User: The target is bacterial large ribosomal subunit protein bL27.

Target sequence: MAHKKGQSSTRNGRDSNPQFRGIKKYGGESVISGSILVRQCGTKFKPGTNVGCGRDYTLFTKIDGTVKFESGRRISVYPA

Starting nanobody, numbered sequentially along the chain: EVQLVESGGGLVQAGGSLRLSCVASGIDLDNNAVAWYRQPPGNERDWVATIFGGVIIYADSVKGRFTVSRDNAKNTLYLQMNSLEPEDTATYYCWDEKNNIWGQGTLVTVSS

Folding the sequences together gives this model.
Amino acid sequence: MAHKKGQSSTRNGRDSNPQFRGIKKYGGESVISGSILVRQCGTKFKPGTNVGCGRDYTLFTKIDGTVKFESGRRISVYPA
Amino acid sequence: EVQLVESGGGLVQAGGSLRLSCVASGIDLDNNAVAWYRQPPGNERDWVATIFGGVIIYADSVKGRFTVSRDNAKNTLYLQMNSLEPEDTATYYCWDEKNNIWGQGTLVTVSS
């Protein structure tokens, strides 16, 4: 039997850690291009104006601007 | 302690290639958005690319020419720059969104 705490202290597979999901920016918040807006497991939020979507459904802004949550669960970014 | 260190910049001829490195200390590259930006002389900082988990996103101006990769064993992010143009001349920075930490930058000069 082995109880080497050092190996287990790295905490499982971090690639699948769900605590990194969620809204990362709020409405009215200023962001810069390339900023991550939402980490999600699916398409709960959709990319709106000036917002891109990565392969894992991560939403990011393409421009500098102000975050706006819009109808239909869309997140957009508009120039200040 | 959290730190980003860029390296690999230098002088290169138009049409050439260069590979930049960003060594991340105290930053979990799997669970952070980390990005490359550049600041041309006398101009505002421009976004180049972001990596977050297995997703890599590029600014339109560099798509097809620049590639981001990483080496998790070295906790290092790379920016491979091909088909360089004089307009790519800038100080290149990496940025960790979670901690809002910037590296010191590495200068890339592309001459015609």
């Amino acid at each position: 039997m082995a109880h080497k705490k050092g190996q287990s202290s790295t905490r499982n597979g971090r690639d699948s850690n769900p605590q990194f999901r969620g809204i990362k920016k709020y409405g009215g918040e200023s962001v810069i291009s390339g900023s991550i807006l939402v980490r999600q497991c699916g398409t709960k939020f959709k990319p709106g104006t000036n917002v891109g979507c990565g392969r894992d459904y991560t939403l990011f802004t393409k421009i500098d601007g102000t975050v706006k949550f819009e109808s239909g669960r869309r997140i957009s970014v508009y120039p200040a | 302690e959290v730190q980003l260190v860029e390296s690999g910049g230098g002088l290169v001829q138009a049409g050439g290639s260069l590979r930049l490195s960003c060594v991340a200390s105290g930053i979990d590259l799997d669970n952070n958005a980390v990005a490359w930006y550049r600041q041309p002389p006398g101009n505002e900082r421009d976004w180049v690319a972001t990596i977050f988990g297995g997703v890599i996103i590029y600014a339109d101006s560099v798509k097809g020419r620049f590639t981001v990769s990483r080496d998790n064993a070295k906790n290092t992010l790379y920016l491979q720059m091909n088909s360089l143009e004089p307009e790519d001349t800038a100080t290149y920075y990496c940025w960790d969104e979670k901690n809002n930490i910037w590296g010191q930058g590495t200068l890339v000069t592309v001459s015609s």

Reply: All structures and outcomes here are computed predictions, and real binding may differ.

User: What does V55D+I57R do to the nanobody?

Reply: The modelled interaction gets weaker, so the starting design remains the template. In CDR2, V55 rests against target D56 and I57 against target F60. The mutant has no reliable pose, but an acid beside an acid and a charge beside an aromatic ring are both plausible liabilities.

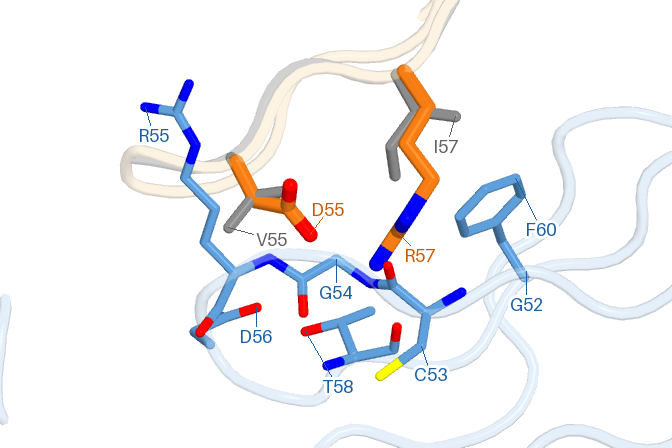
V55D+I57R near target D56 and F60, with old side chains gray, new ones orange and target residues blue. Each close-up shows one of several predicted models, with close polar atoms joined by dashes; only those that persist from model to model count as bonds in the text.

User: And N31Y+V55T?

Reply: This mutant scores above the template and replaces it. In CDR1, Y31 keeps the contact with target F20 and also reaches N17. Threonine at 55 resembles valine in shape but can hydrogen-bond, here to target R39 and D56, while also touching T58. Either edit could supply the gain.

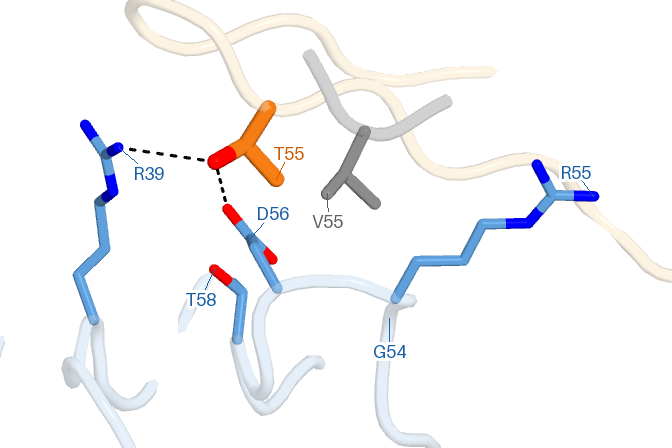
V55T beside target R39, D56 and T58.

User: What about W95F?

Reply: The predicted effect is strongly negative. W95 in CDR3 lies against target I32, and with phenylalanine the binder cannot be placed confidently. The larger tryptophan ring may be needed to cover that hydrophobic side chain.

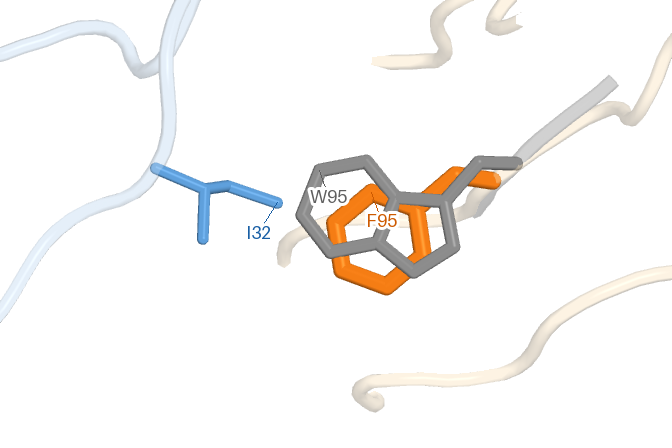
W95F next to target I32.

User: How does Y31N+W95A fare?

Reply: It scores far below the template. It removes the rings that meet target N17 and F20 at one site and I32 at another, and no dependable pose remains. The two losses cannot be weighed separately.

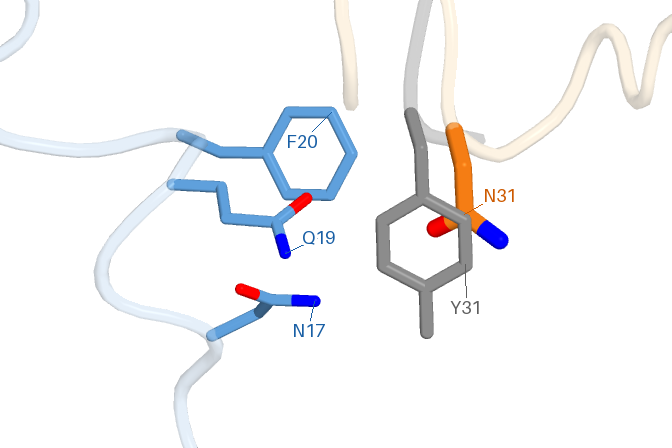
Y31N with target N17, Q19 and F20.

User: What happens with G54N+I57Y?

Reply: The modelled interaction weakens. Binder G54 has no consistent target contact, whereas I57 meets target F60. The new pose is uncertain; tyrosine might crowd that spot, or losing glycine might strain the loop.

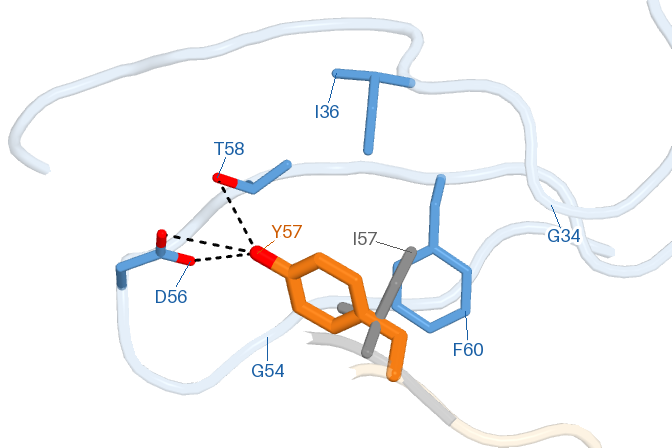
I57Y near target T58 and F60.

User: And E97Q+K98D, in CDR3?

Reply: The predicted effect is positive, and both edits enter the template. Q97 trades a salt bridge to target K25 for packing against K25, S35 and I36, plus a hydrogen bond to the I36 backbone. Binder K98 has no stable partner, but D98 forms a salt bridge with target K24. Elsewhere, binder A33 and R45 gain contacts with target I36 and I32 respectively, while T55 loses target T58.

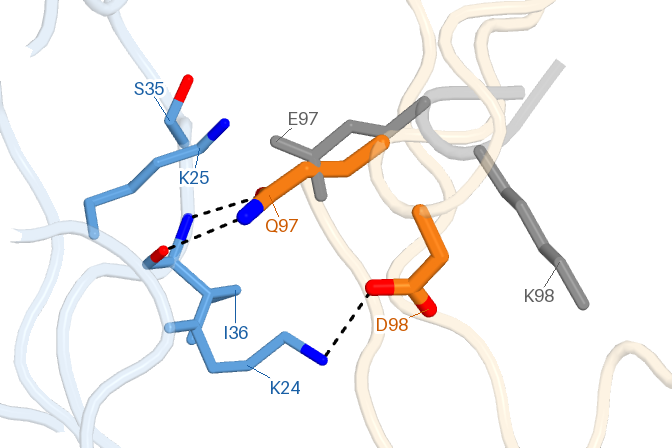
E97Q+K98D among target K24, K25, S35 and I36.

User: What does W95V do?

Reply: It scores below the template. Valine seems too short to reach target I32, and that contact disappears. Binder A33 also loses target I36, and Q97 loses target K25 and S35. New contacts with target T58 and the G34 backbone apparently do not compensate.

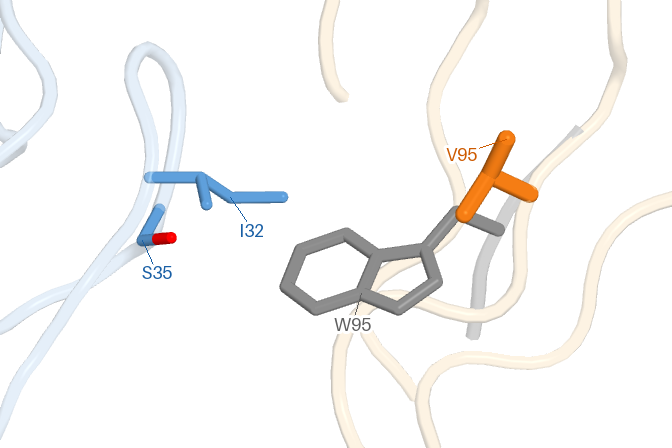
W95V with target I32 and S35.

User: How about F52Y+I57T?

Reply: The modelled interaction gets much weaker. Y52 keeps phenylalanine's contacts with target K24, I36 and R39 and adds a hydrogen bond to K24, while T57 still meets target F60. The contacts do not explain the drop, though both edits bring hydroxyls into nonpolar packing.

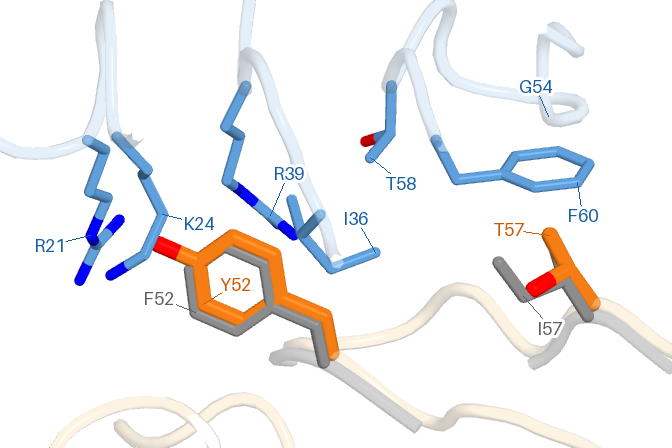
F52Y+I57T near target K24, I36, R39 and F60.

User: And Y31W?

Reply: The predicted effect is negative. In the template Y31 leans on target F20, whereas tryptophan meets N17 instead. Exchanging an aromatic partner for a polar one may be the cost.

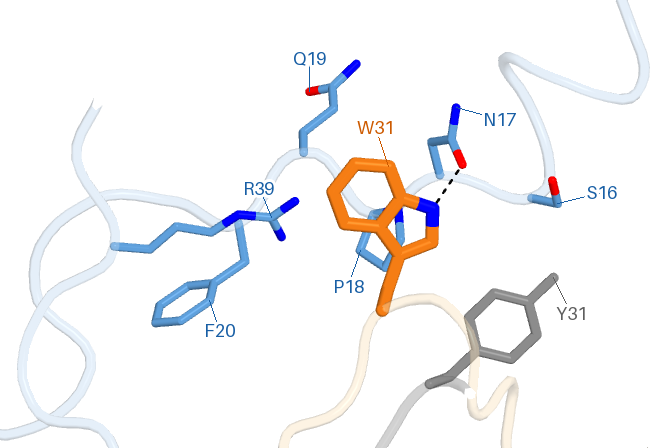
Y31W beside target N17 and F20.

User: What comes of T55I+D98N?

Reply: This mutant scores below the template. I55 touches target D56 and T58 but cannot keep threonine's hydrogen bond to D56, and neutral N98 gives up the salt bridge to target K24. The binder shifts, and its F52 loses target K24 too. Either missing polar link could matter.

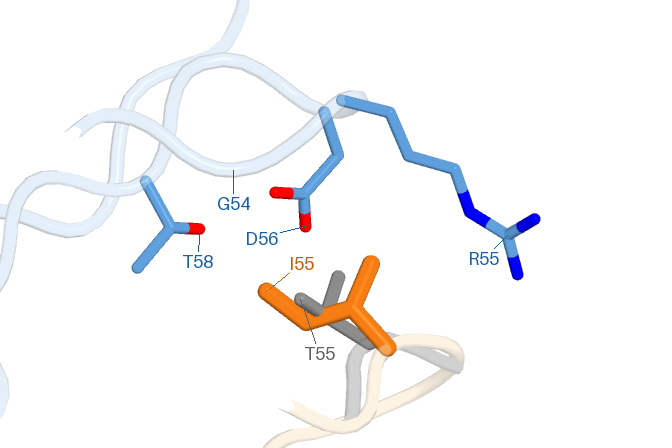
T55I near target D56 and T58.

User: What about T50I+F52Y?

Reply: The predicted effect is strongly negative. T50 in CDR2 hydrogen-bonds to the backbone of target G34 and touches I36. Isoleucine contacts target G34, I36 and F60 but forfeits that bond. Y52 bonds to target K24 yet loses a backbone hydrogen bond to R39. These losses may outweigh the additions, which include a bond from binder W47 to target S33.

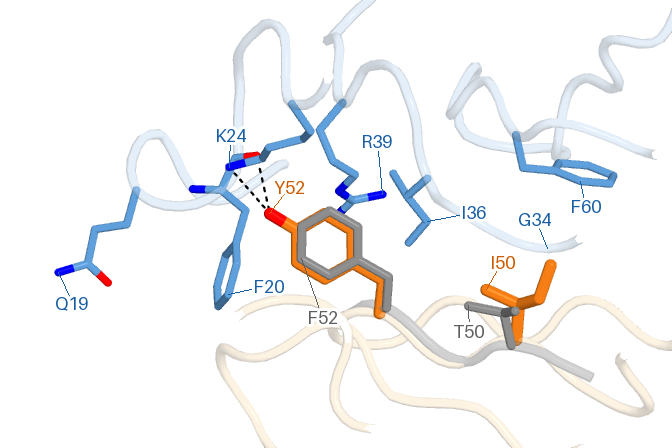
T50I+F52Y with target K24, G34, I36 and R39.

User: And T50V+T55K?

Reply: It falls far below the template. Both threonine hydroxyls go, removing the partners of target G34 and D56. The pose is too uncertain to say what the replacements touch.

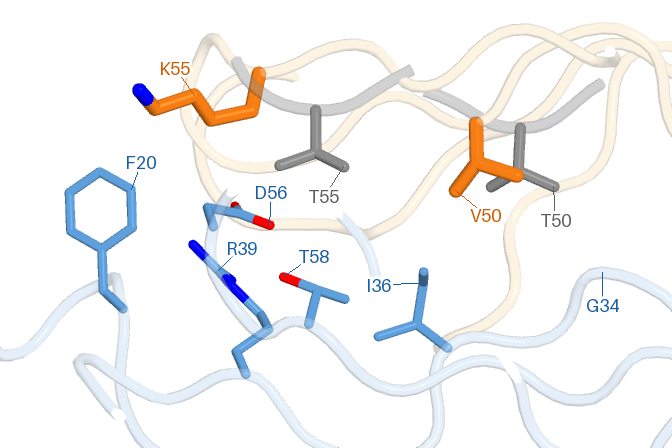
T50V+T55K near target G34, I36 and D56.

User: What does T50Y do alone?

Reply: The modelled interaction becomes much weaker, and no trustworthy pose emerges. Every replacement of T50 so far accompanies a large drop, suggesting that the space by target G34 and I36 suits a small hydrogen-bonding side chain.

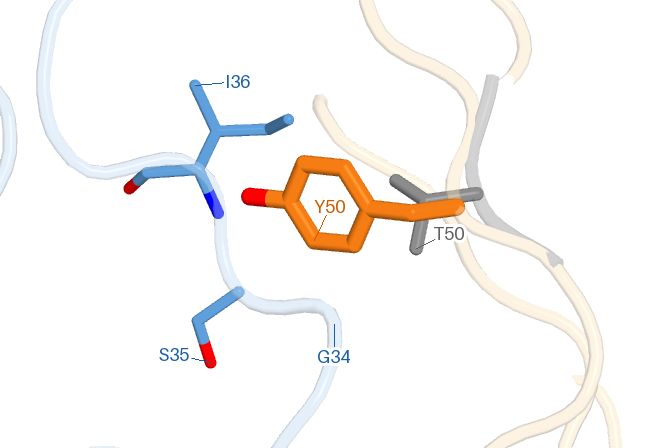
T50Y beside target G34, S35 and I36.

User: How does T55D compare?

Reply: It scores below the template. Aspartate hydrogen-bonds to target T58 instead of D56 and puts its negative charge close to that acid, so repulsion is a likely cause.

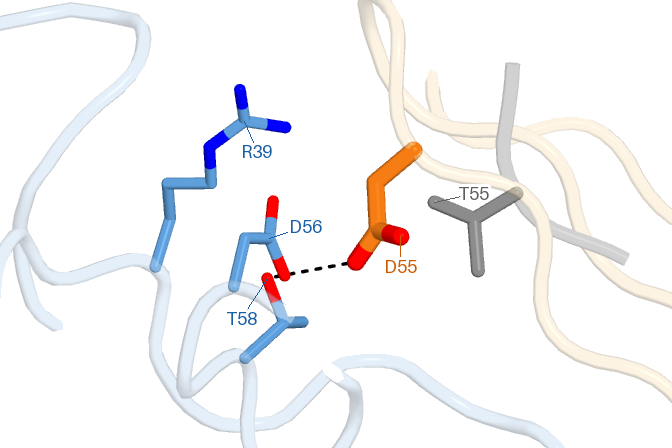
T55D with target R39, D56 and T58.

User: And F52V?

Reply: The modelled interaction gets much stronger, and this becomes the template. Valine still packs against target I36 and R39, though it gives up the K24 contact and the backbone bond to R39. The backbone of binder Y31 now hydrogen-bonds to target K24, while binder R45 leaves target I32. A smaller side chain may give that lysine room to approach CDR1.

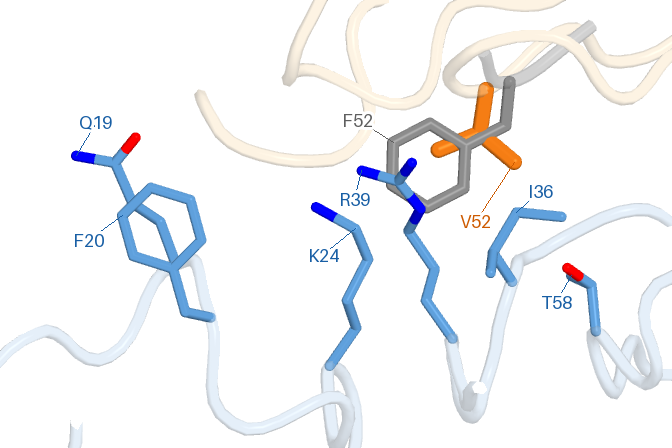
F52V among target K24, I36 and R39.

User: What about T55K by itself?

Reply: The predicted effect is strongly negative. Lysine still touches target D56, but the hydrogen bond is gone and no salt bridge replaces it. Despite the opposite charge, its long chain probably fits this spot poorly.

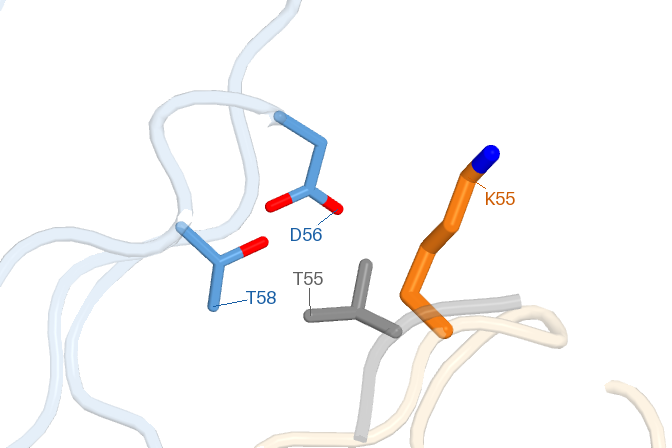
T55K next to target D56 and T58.

User: What happens with Y31D+V52I?

Reply: The mutant scores below the template. D31 only grazes target F20 and lacks the backbone bond to K24, while I52 keeps valine's contacts with target I36 and R39. That points toward position 31, although the edits are not separated.

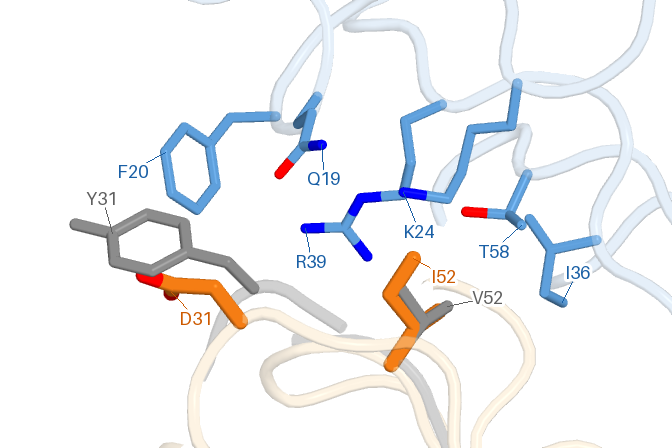
Y31D+V52I near target F20, K24, I36 and R39.

User: And G53E+I57A?

Reply: The modelled interaction gets weaker. Binder G53 hardly reaches target R39; glutamate forms a salt bridge there but also nears the like charge of target D56. A57 still meets target F60, with less side chain to offer. The binder shifts, gaining backbone bonds to target R39 and D56, but Y31, T55 and Q97 lose contacts with target K24, D56 and K25 respectively.

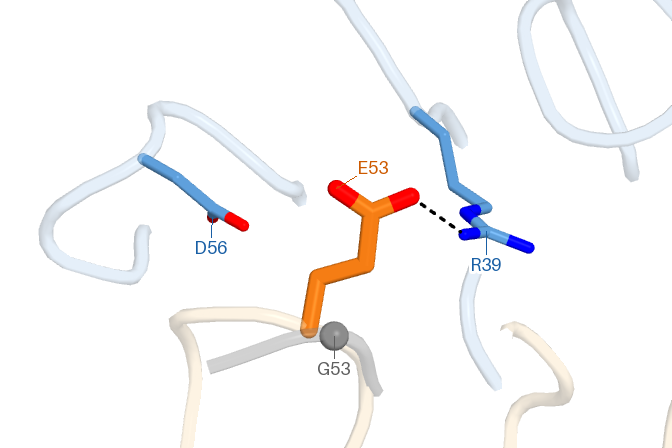
G53E with target R39 and D56.

User: How about G53D+I57L?

Reply: It scores far below the template. D53 also pairs with target R39, and L57 stays against target F60, but binder Y31 loses both target F20 and K24. Replacing glycine may disturb the neighbouring loops, though leucine's different shape could contribute.

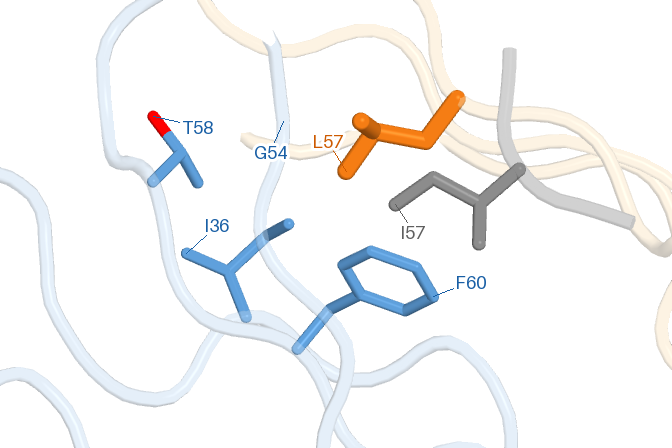
I57L near target I36, T58 and F60.

User: Which design is best overall?

Reply: The one carrying N31Y+F52V+V55T+E97Q+K98D, which scores far above the start and has a confidently predicted interface.

Its sequence: EVQLVESGGGLVQAGGSLRLSCVASGIDLDYNAVAWYRQPPGNERDWVATIVGGTIIYADSVKGRFTVSRDNAKNTLYLQMNSLEPEDTATYYCWDQDNNIWGQGTLVTVSS

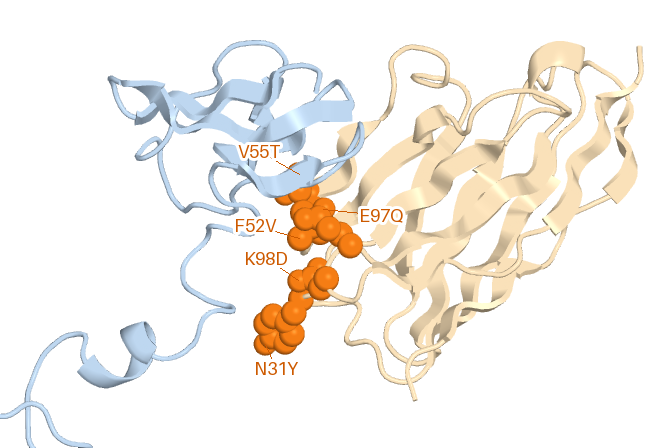
The final complex, with the target pale blue, the binder pale orange and side chains that differ from the start as orange spheres.

User: What does this target want from a binder?

Reply: The predictions favor hydrophobic cover over three target residues: I32 by binder Y37, W95 and W102; I36 by binder A33, T50 and V52; and F60 by binder W47 and I57. Size matters locally, with large tryptophan preferred at 95 and small valine at 52. Tyrosine at 31 suits target F20.

Around that core, they favor neutral hydrogen-bonding groups: binder Y37, T50 and Q97 to the backbone of target S33, G34 and I36 respectively, and T55 to target D56. An acid at 98 pairs with target K24, although its benefit is seen only together with Q97.

They disfavor shrinking W95, replacing T50, putting tryptophan at 31 or placing either charge at 55. Mutants that alter binder G53, G54 or I57 also score lower, though always as paired edits. An added salt bridge or hydrogen bond does not ensure a predicted gain, especially when existing contacts are lost.